Biochemist: Which surface of Arabidopsis thaliana methyl-CpG-binding domain-containing protein 5 does this nanobody cover? Both chains are numbered sequentially, without antibody numbering.

Target: GTPGDDNWLPPDWRTEIRVRTSGTKAGTVDKFYYEPITGRKFRSKNEVLYYLEHGTPKKKSVKTAENGDSHS

Starting nanobody: QVQLQESGGGLVQAGGSLRLSCAASGSTSNIARMGWYRQAPGKLRELVAAISKYLNPAYADSVKGRFTISRDNAKNTVYLQMNSLKAEDTAVYYCNADSIINMNVNSYWGQGTQVTVSS

The predicted pose of the binder on its target:
Amino acid sequence: GTPGDDNWLPPDWRTEIRVRTSGTKAGTVDKFYYEPITGRKFRSKNEVLYYLEHGTPKKKSVKTAENGDSHS
Amino acid sequence: QVQLQESGGGLVQAGGSLRLSCAASGSTSNIARMGWYRQAPGKLRELVAAISKYLNPAYADSVKGRFTISRDNAKNTVYLQMNSLKAEDTAVYYCNADSIINMNVNSYWGQGTQVTVSS
Repeated sequence: GTPGDDNWLPPDWRTEIRVRTSGTKAGTVDKFYYEPITGRKFRSKNEVLYYLEHGTPKKKSVKTAENGDSHS
Repeated sequence: QVQLQESGGGLVQAGGSLRLSCAASGSTSNIARMGWYRQAPGKLRELVAAISKYLNPAYADSVKGRFTISRDNAKNTVYLQMNSLKAEDTAVYYCNADSIINMNVNSYWGQGTQVTVSS
């Protein structure tokens, strides 16, 4: 996983690091951020900051199911 | 750099209403989100409601339909209207403000106001 400093997160936001175990991208490390009221998943710092400022998520572009995609 | 002053807490009978207010002062131009948390004895602190600077609210499921958050950006003040209060709403309620500066969040907290709902 990516060792990281999550001190930029607002209170009660959670992070999760997943390593993919199957498929053509096995071994990929994904980092997710979870909004505390709804449990909505975000995949980047910019998405989180947008949500904090606007109260709505950015336009969806890709699935957020199980092993989501991440690129370093 | 942001000071938060809560008011409006107190003792109320079940079924009653209270309105909390929280005024922000200091370096308020970067405040993105304001909201209310609560903590009851023996329980973890929980987010109750939040509202963005564009006035988009979010609510915990336990308070939907009973609580309404609102925000007056000219006064840098957030409000929580609490209707149909229940004993389980008894808690210390904390005002929170999150500022975004240089891609980081700085979180600020009030000292808390007690809400007690008697049956």

Structural biologist: It covers the target's helical stretch from K45 to H54, the following loop, and loop residues around W8, P11 and I37. Every structure and outcome here comes from computational prediction of the interface, not from measurement.

Biochemist: The baseline is our best design so far, and swaps are always in the nanobody. How does the first trial, S52N+N104H, fare?

Structural biologist: S52 in CDR2 rests against target H54 and hydrogen-bonds to its backbone; N104 in CDR3 grazes target W8 and K45. The pair ranks worse, with no reliable binding pose. Asparagine may be too long to reproduce serine's bond.

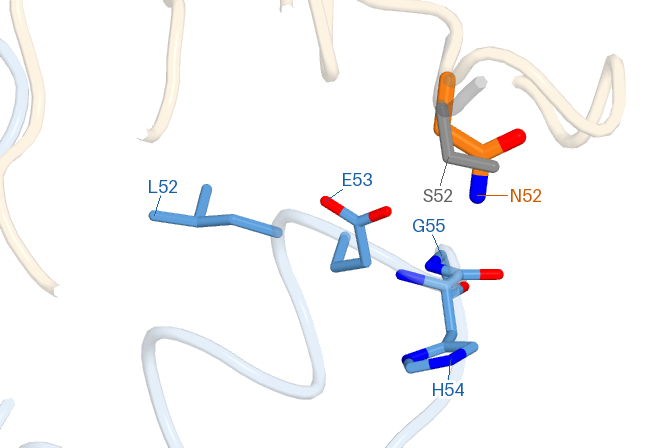
S52N near target E53 and H54, with the old side chain gray, the new one orange and target residues blue. Dashes in these pictures mark polar contacts in a single prediction; a bond that most other predictions lack is treated as absent in the text.

Biochemist: What about A32V+R33Y, in CDR1?

Structural biologist: A32 lies against target E53, and R33 against target L52. This is predicted to be severely damaging. Placement becomes uncertain, perhaps because branched and aromatic side chains fit poorly against the helix.

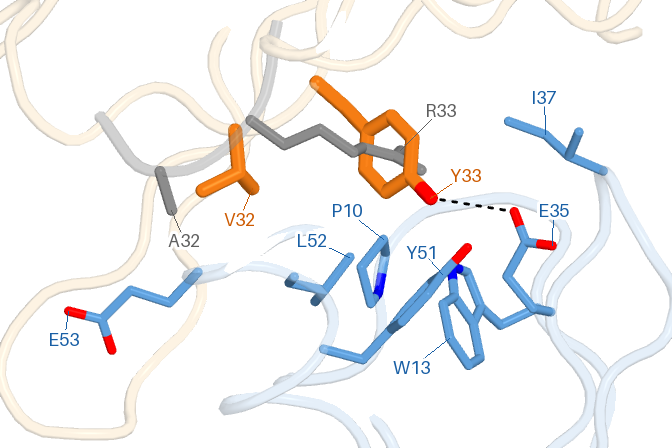
A32V+R33Y beside target Y51, L52 and E53.

Biochemist: And S52N+A58N?

Structural biologist: Alongside S52's bond to target H54, this changes CDR2's A58, which brushes target I37 and Y51. It ranks worse and yields no trustworthy pose. The recurring S52N is a suspect, though A58N could contribute.

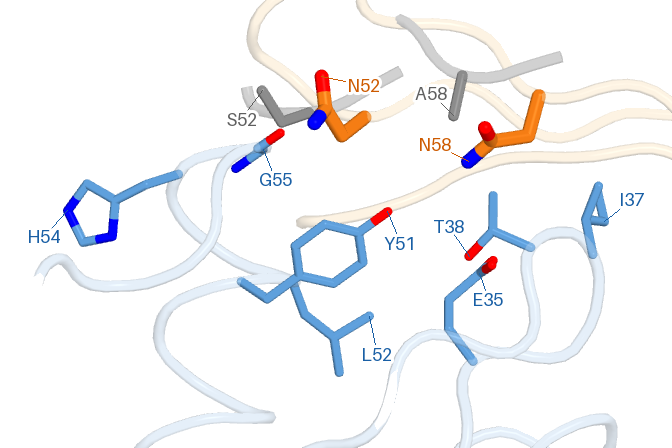
S52N+A58N with target I37, Y51 and H54.

Biochemist: What does A32I+V105Y do?

Structural biologist: A32 contacts target E53. V105 in CDR3 sits on target W8 and P10, with a backbone-to-backbone hydrogen bond to W8. The design ranks far worse. No clear arrangement emerges; added bulk could crowd either site.

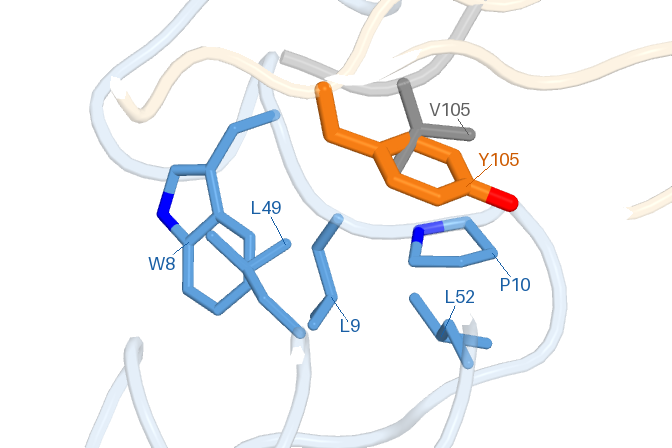
V105Y near target W8, P10 and L49.

Biochemist: How about I100P+S107G, both in CDR3?

Structural biologist: I100 leans on target L49, and S107 on target P11. The prediction is damaging, and the pose is unresolved. Proline restricts the backbone while glycine loosens it, so the loop may change shape.

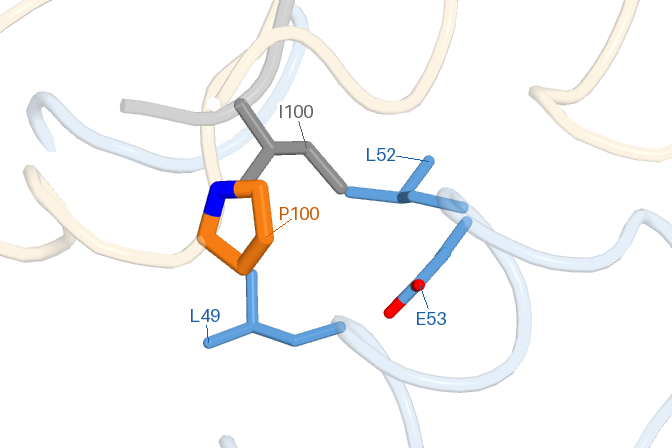
I100P beside target L49, L52 and E53.

Biochemist: Then S52T+Y59N?

Structural biologist: S52 bonds to target H54, while Y59 in CDR2 only skims target I37. This ranks worse, without a dependable pose. Threonine retains a hydroxyl, so its extra methyl may be awkward, or losing the tyrosine may matter.

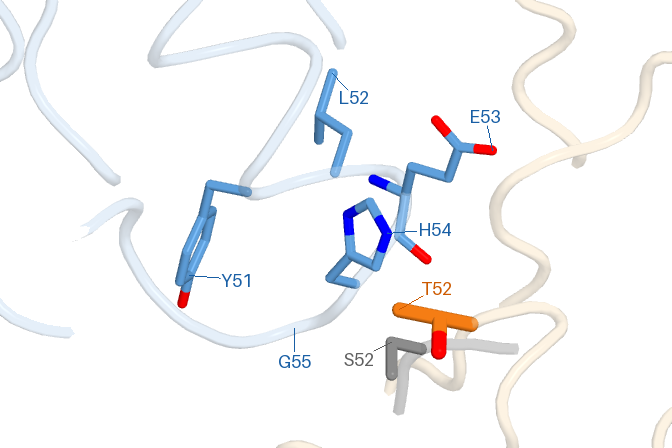
S52T near target Y51, H54 and G55.

Biochemist: And S52T+I100V?

Structural biologist: These residues contact target H54 and L49, respectively. Changing them is predicted to be very damaging. The model cannot settle the complex; shortening isoleucine might weaken hydrophobic packing on top of any cost from threonine.

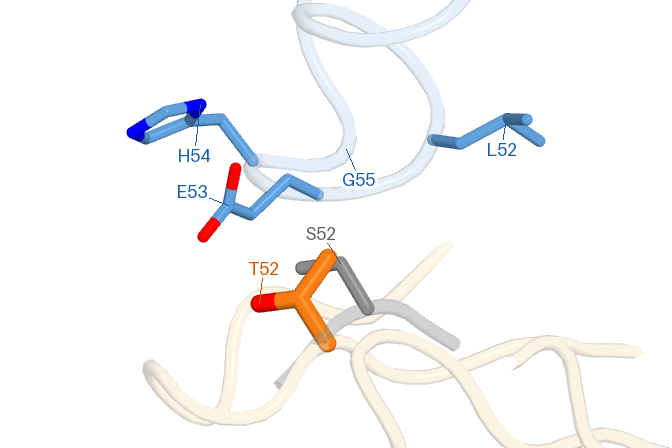
S52T beside target L52, E53 and H54.

Biochemist: What happens with S52L+D98E?

Structural biologist: S52 supplies the bond to target H54, and D98 in CDR3 lightly touches target P10 and P11. The variant ranks worse, its position uncertain. Leucine's side chain cannot hydrogen-bond, a plausible cause.

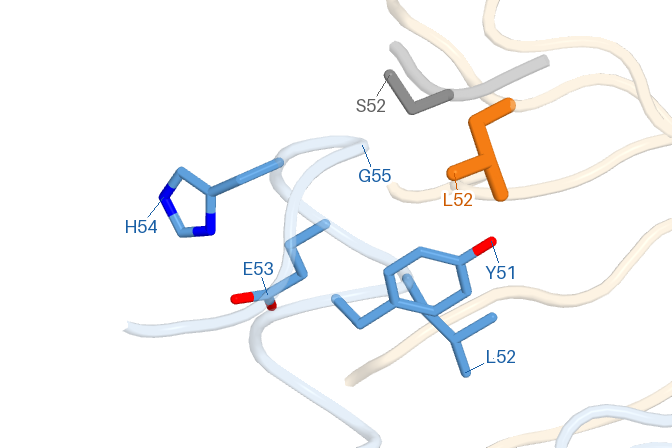
S52L near target E53, H54 and G55.

Biochemist: How does A32D+Y59L compare?

Structural biologist: A32 meets target E53, and Y59 grazes target I37. The pair is predicted to be advantageous and becomes the baseline. D32 still contacts E53, despite their like charges, and L59 still grazes I37.

Elsewhere, the nanobody's I100 gains target L52 and E53, and its framework L47 gains a backbone hydrogen bond with target D12. Its Y54 loses target E53, and its V105 loses target P10. A shift in seating may explain the gain; the swapped residues' own contacts do not, and neither can be credited alone.

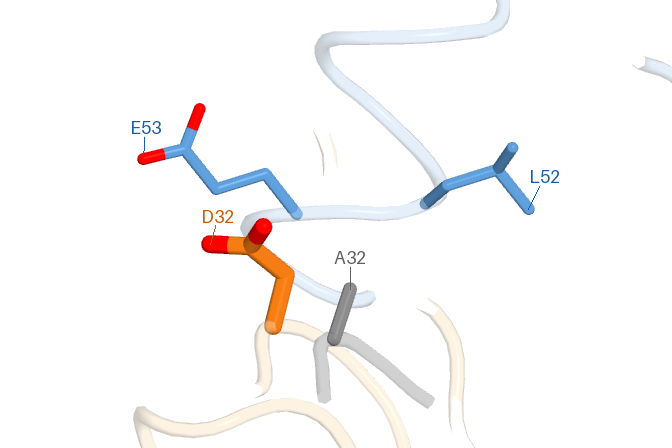
A32D beside target L52 and E53.

Biochemist: From there, D32L+V105L?

Structural biologist: D32 sits against target E53, and V105 against target W8. This ranks much worse, with no convincing pose. Leucine removes the like-charge pairing, but its size may be a problem at either position.

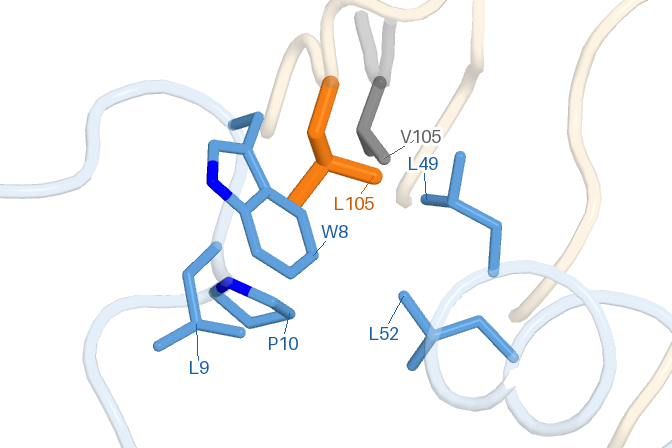
V105L near target W8, P10 and L49.

Biochemist: What about D98G+I100N?

Structural biologist: D98 just reaches target P10, while I100 now spans target L49, L52 and E53. The predicted damage is large, and the docking is unclear. Polar asparagine probably suits those leucines poorly, and glycine may loosen CDR3.

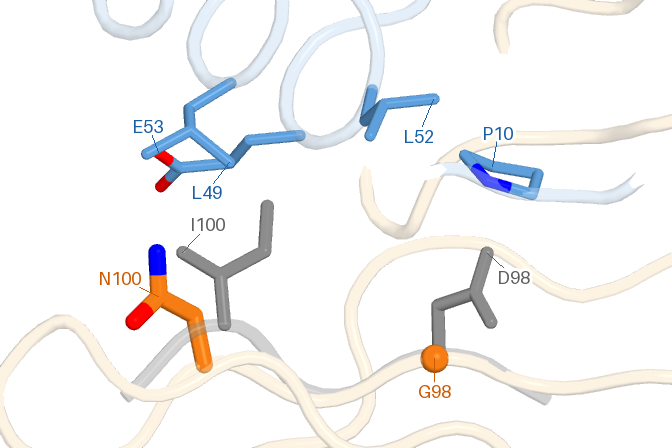
D98G+I100N overlaid on the baseline pose, with target P10, L49 and L52.

Biochemist: And S52I+I100Y?

Structural biologist: S52 holds the backbone of target H54, and I100 covers the neighboring helix surface. The result ranks far worse and has no well-defined pose. Losing a hydroxyl at one site and inserting a ring at the other could both disrupt the fit.

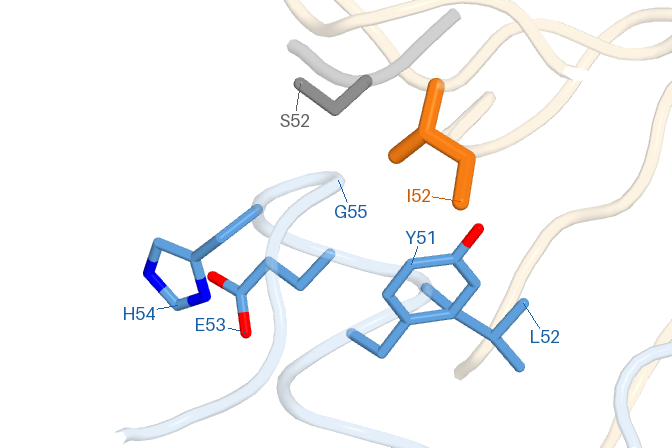
S52I beside target Y51, E53 and H54.

Biochemist: What comes of D98L+I101R?

Structural biologist: D98 skims target P10; I101, also in CDR3, makes no consistent target contact. This is predicted to be strongly advantageous and becomes the baseline. L98 lightly touches target P10 and L52, R101 has no stable partner, and the nanobody's M103 gains contact with target N46.

Leucine may suit these nonpolar neighbors better than a charged aspartate. Both swaps also make CDR3 more positive, which might help near target E53. These modest contact changes do not fully explain the gain or separate the two swaps.

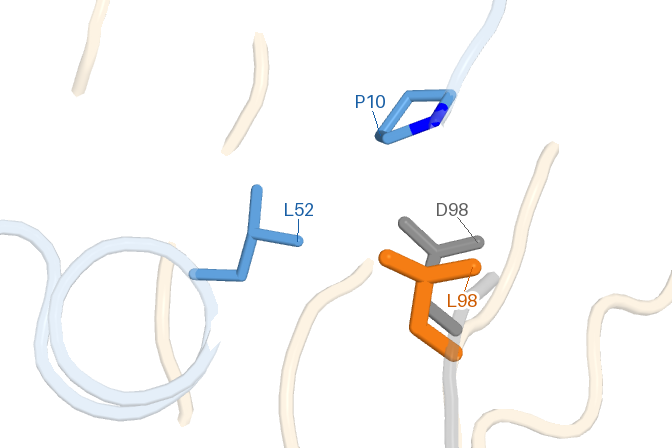
D98L near target P10 and L52.

Biochemist: On that baseline, S52I+L59V?

Structural biologist: S52 still bonds to target H54, and L59 brushes target I37. The pair ranks far worse, with no credible placement. Since L59 is peripheral, replacing serine seems the likelier cause.

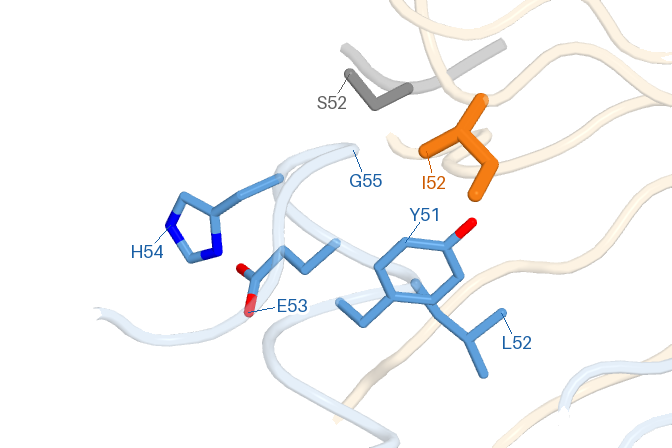
S52I near target L52, H54 and G55.

Biochemist: How about S52V+L98Y?

Structural biologist: This changes the partner of target H54 and the leucine grazing target P10 and L52. It is predicted to be highly damaging, leaving the pose in doubt. Valine lacks serine's hydroxyl, and tyrosine may overfill leucine's space.

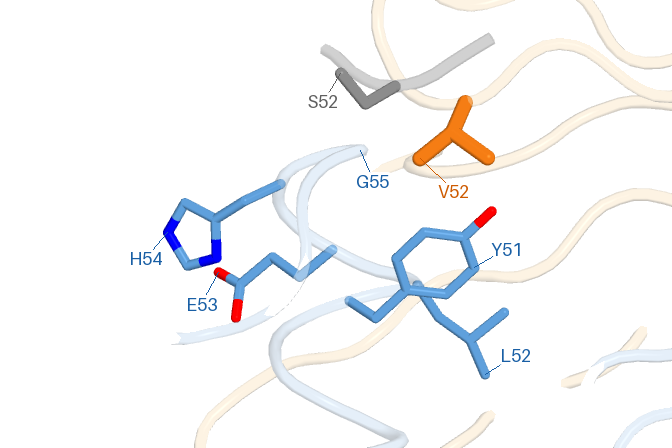
S52V beside target E53, H54 and G55.

Biochemist: And R33Y+L59F?

Structural biologist: R33 rests on target L52, and L59 skims target I37. This ranks much worse, and no firm pose appears. Both designs containing R33Y suffer heavily, suggesting a rigid ring cannot replace arginine's flexible chain, though neither isolates it.

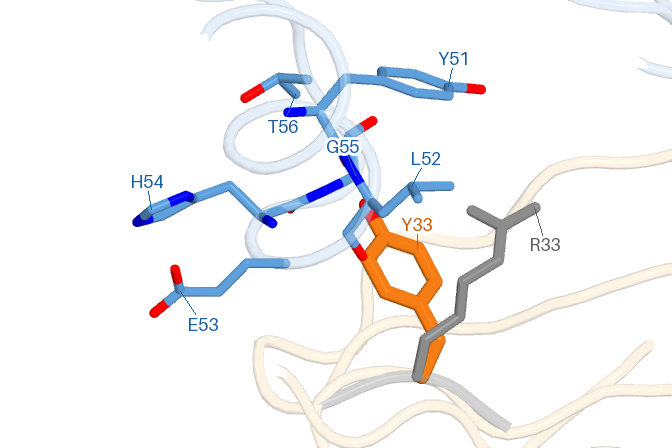
R33Y overlaid on the baseline pose, with target Y51, L52 and E53.

Biochemist: What does D32N+I100L give?

Structural biologist: D32 contacts target E53, and I100 contacts target L49, L52 and E53. The design ranks worse. N32 keeps E53 without the like charge, while L100 keeps L52 and E53 but loses L49. Leucine's different branching may cost useful packing, although the asparagine could also contribute.

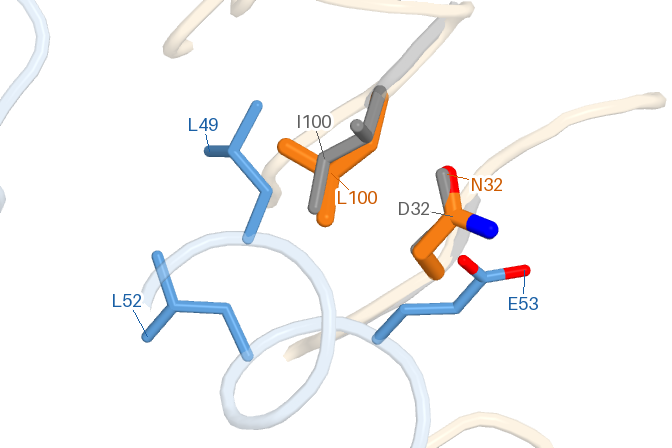
D32N+I100L beside target L49, L52 and E53.

Biochemist: Which design is best overall?

Structural biologist: The one carrying A32D+Y59L+D98L+I101R. It ranks far better than the start, with moderate confidence in its predicted interface.

Final nanobody: QVQLQESGGGLVQAGGSLRLSCAASGSTSNIDRMGWYRQAPGKLRELVAAISKYLNPALADSVKGRFTISRDNAKNTVYLQMNSLKAEDTAVYYCNALSIRNMNVNSYWGQGTQVTVSS

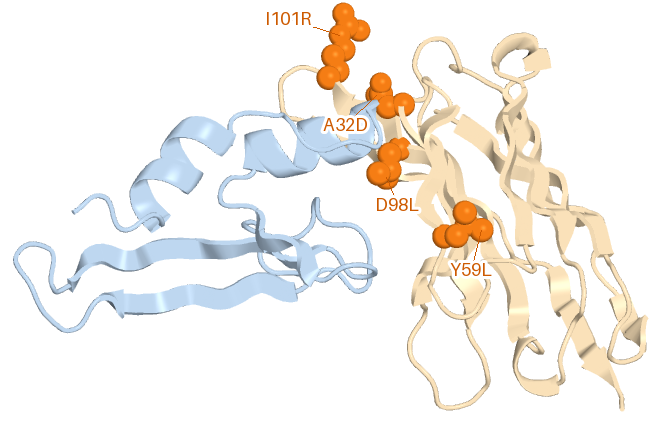
The final complex, with the target pale blue, the nanobody pale orange and side chains differing from the start as orange spheres.

Biochemist: So what does this target want from a binder?

Structural biologist: The predictions favor hydrophobic packing along its helix, with polar contacts at the helix's end. In the nanobody, that means isoleucine at 100 across target L49, L52 and E53, methionine at 103 against target K45, N46 and L49, and compact valine at 105 against target W8 and L49. R33 covers target L52, S52 and N56 hydrogen-bond to the backbone of target H54, and K53 forms a salt bridge with target E53. Framework Y37 and W109 cover target P11, while framework L47 meets target D12 and I37.

They also favor D32 with L59, and L98 with R101, as pairs. They argue against enlarging S52, replacing I100, putting tyrosine at 33, or adding hydrophobic bulk at 32 or 105. Because every swap comes with a partner, each single-position preference remains an inference.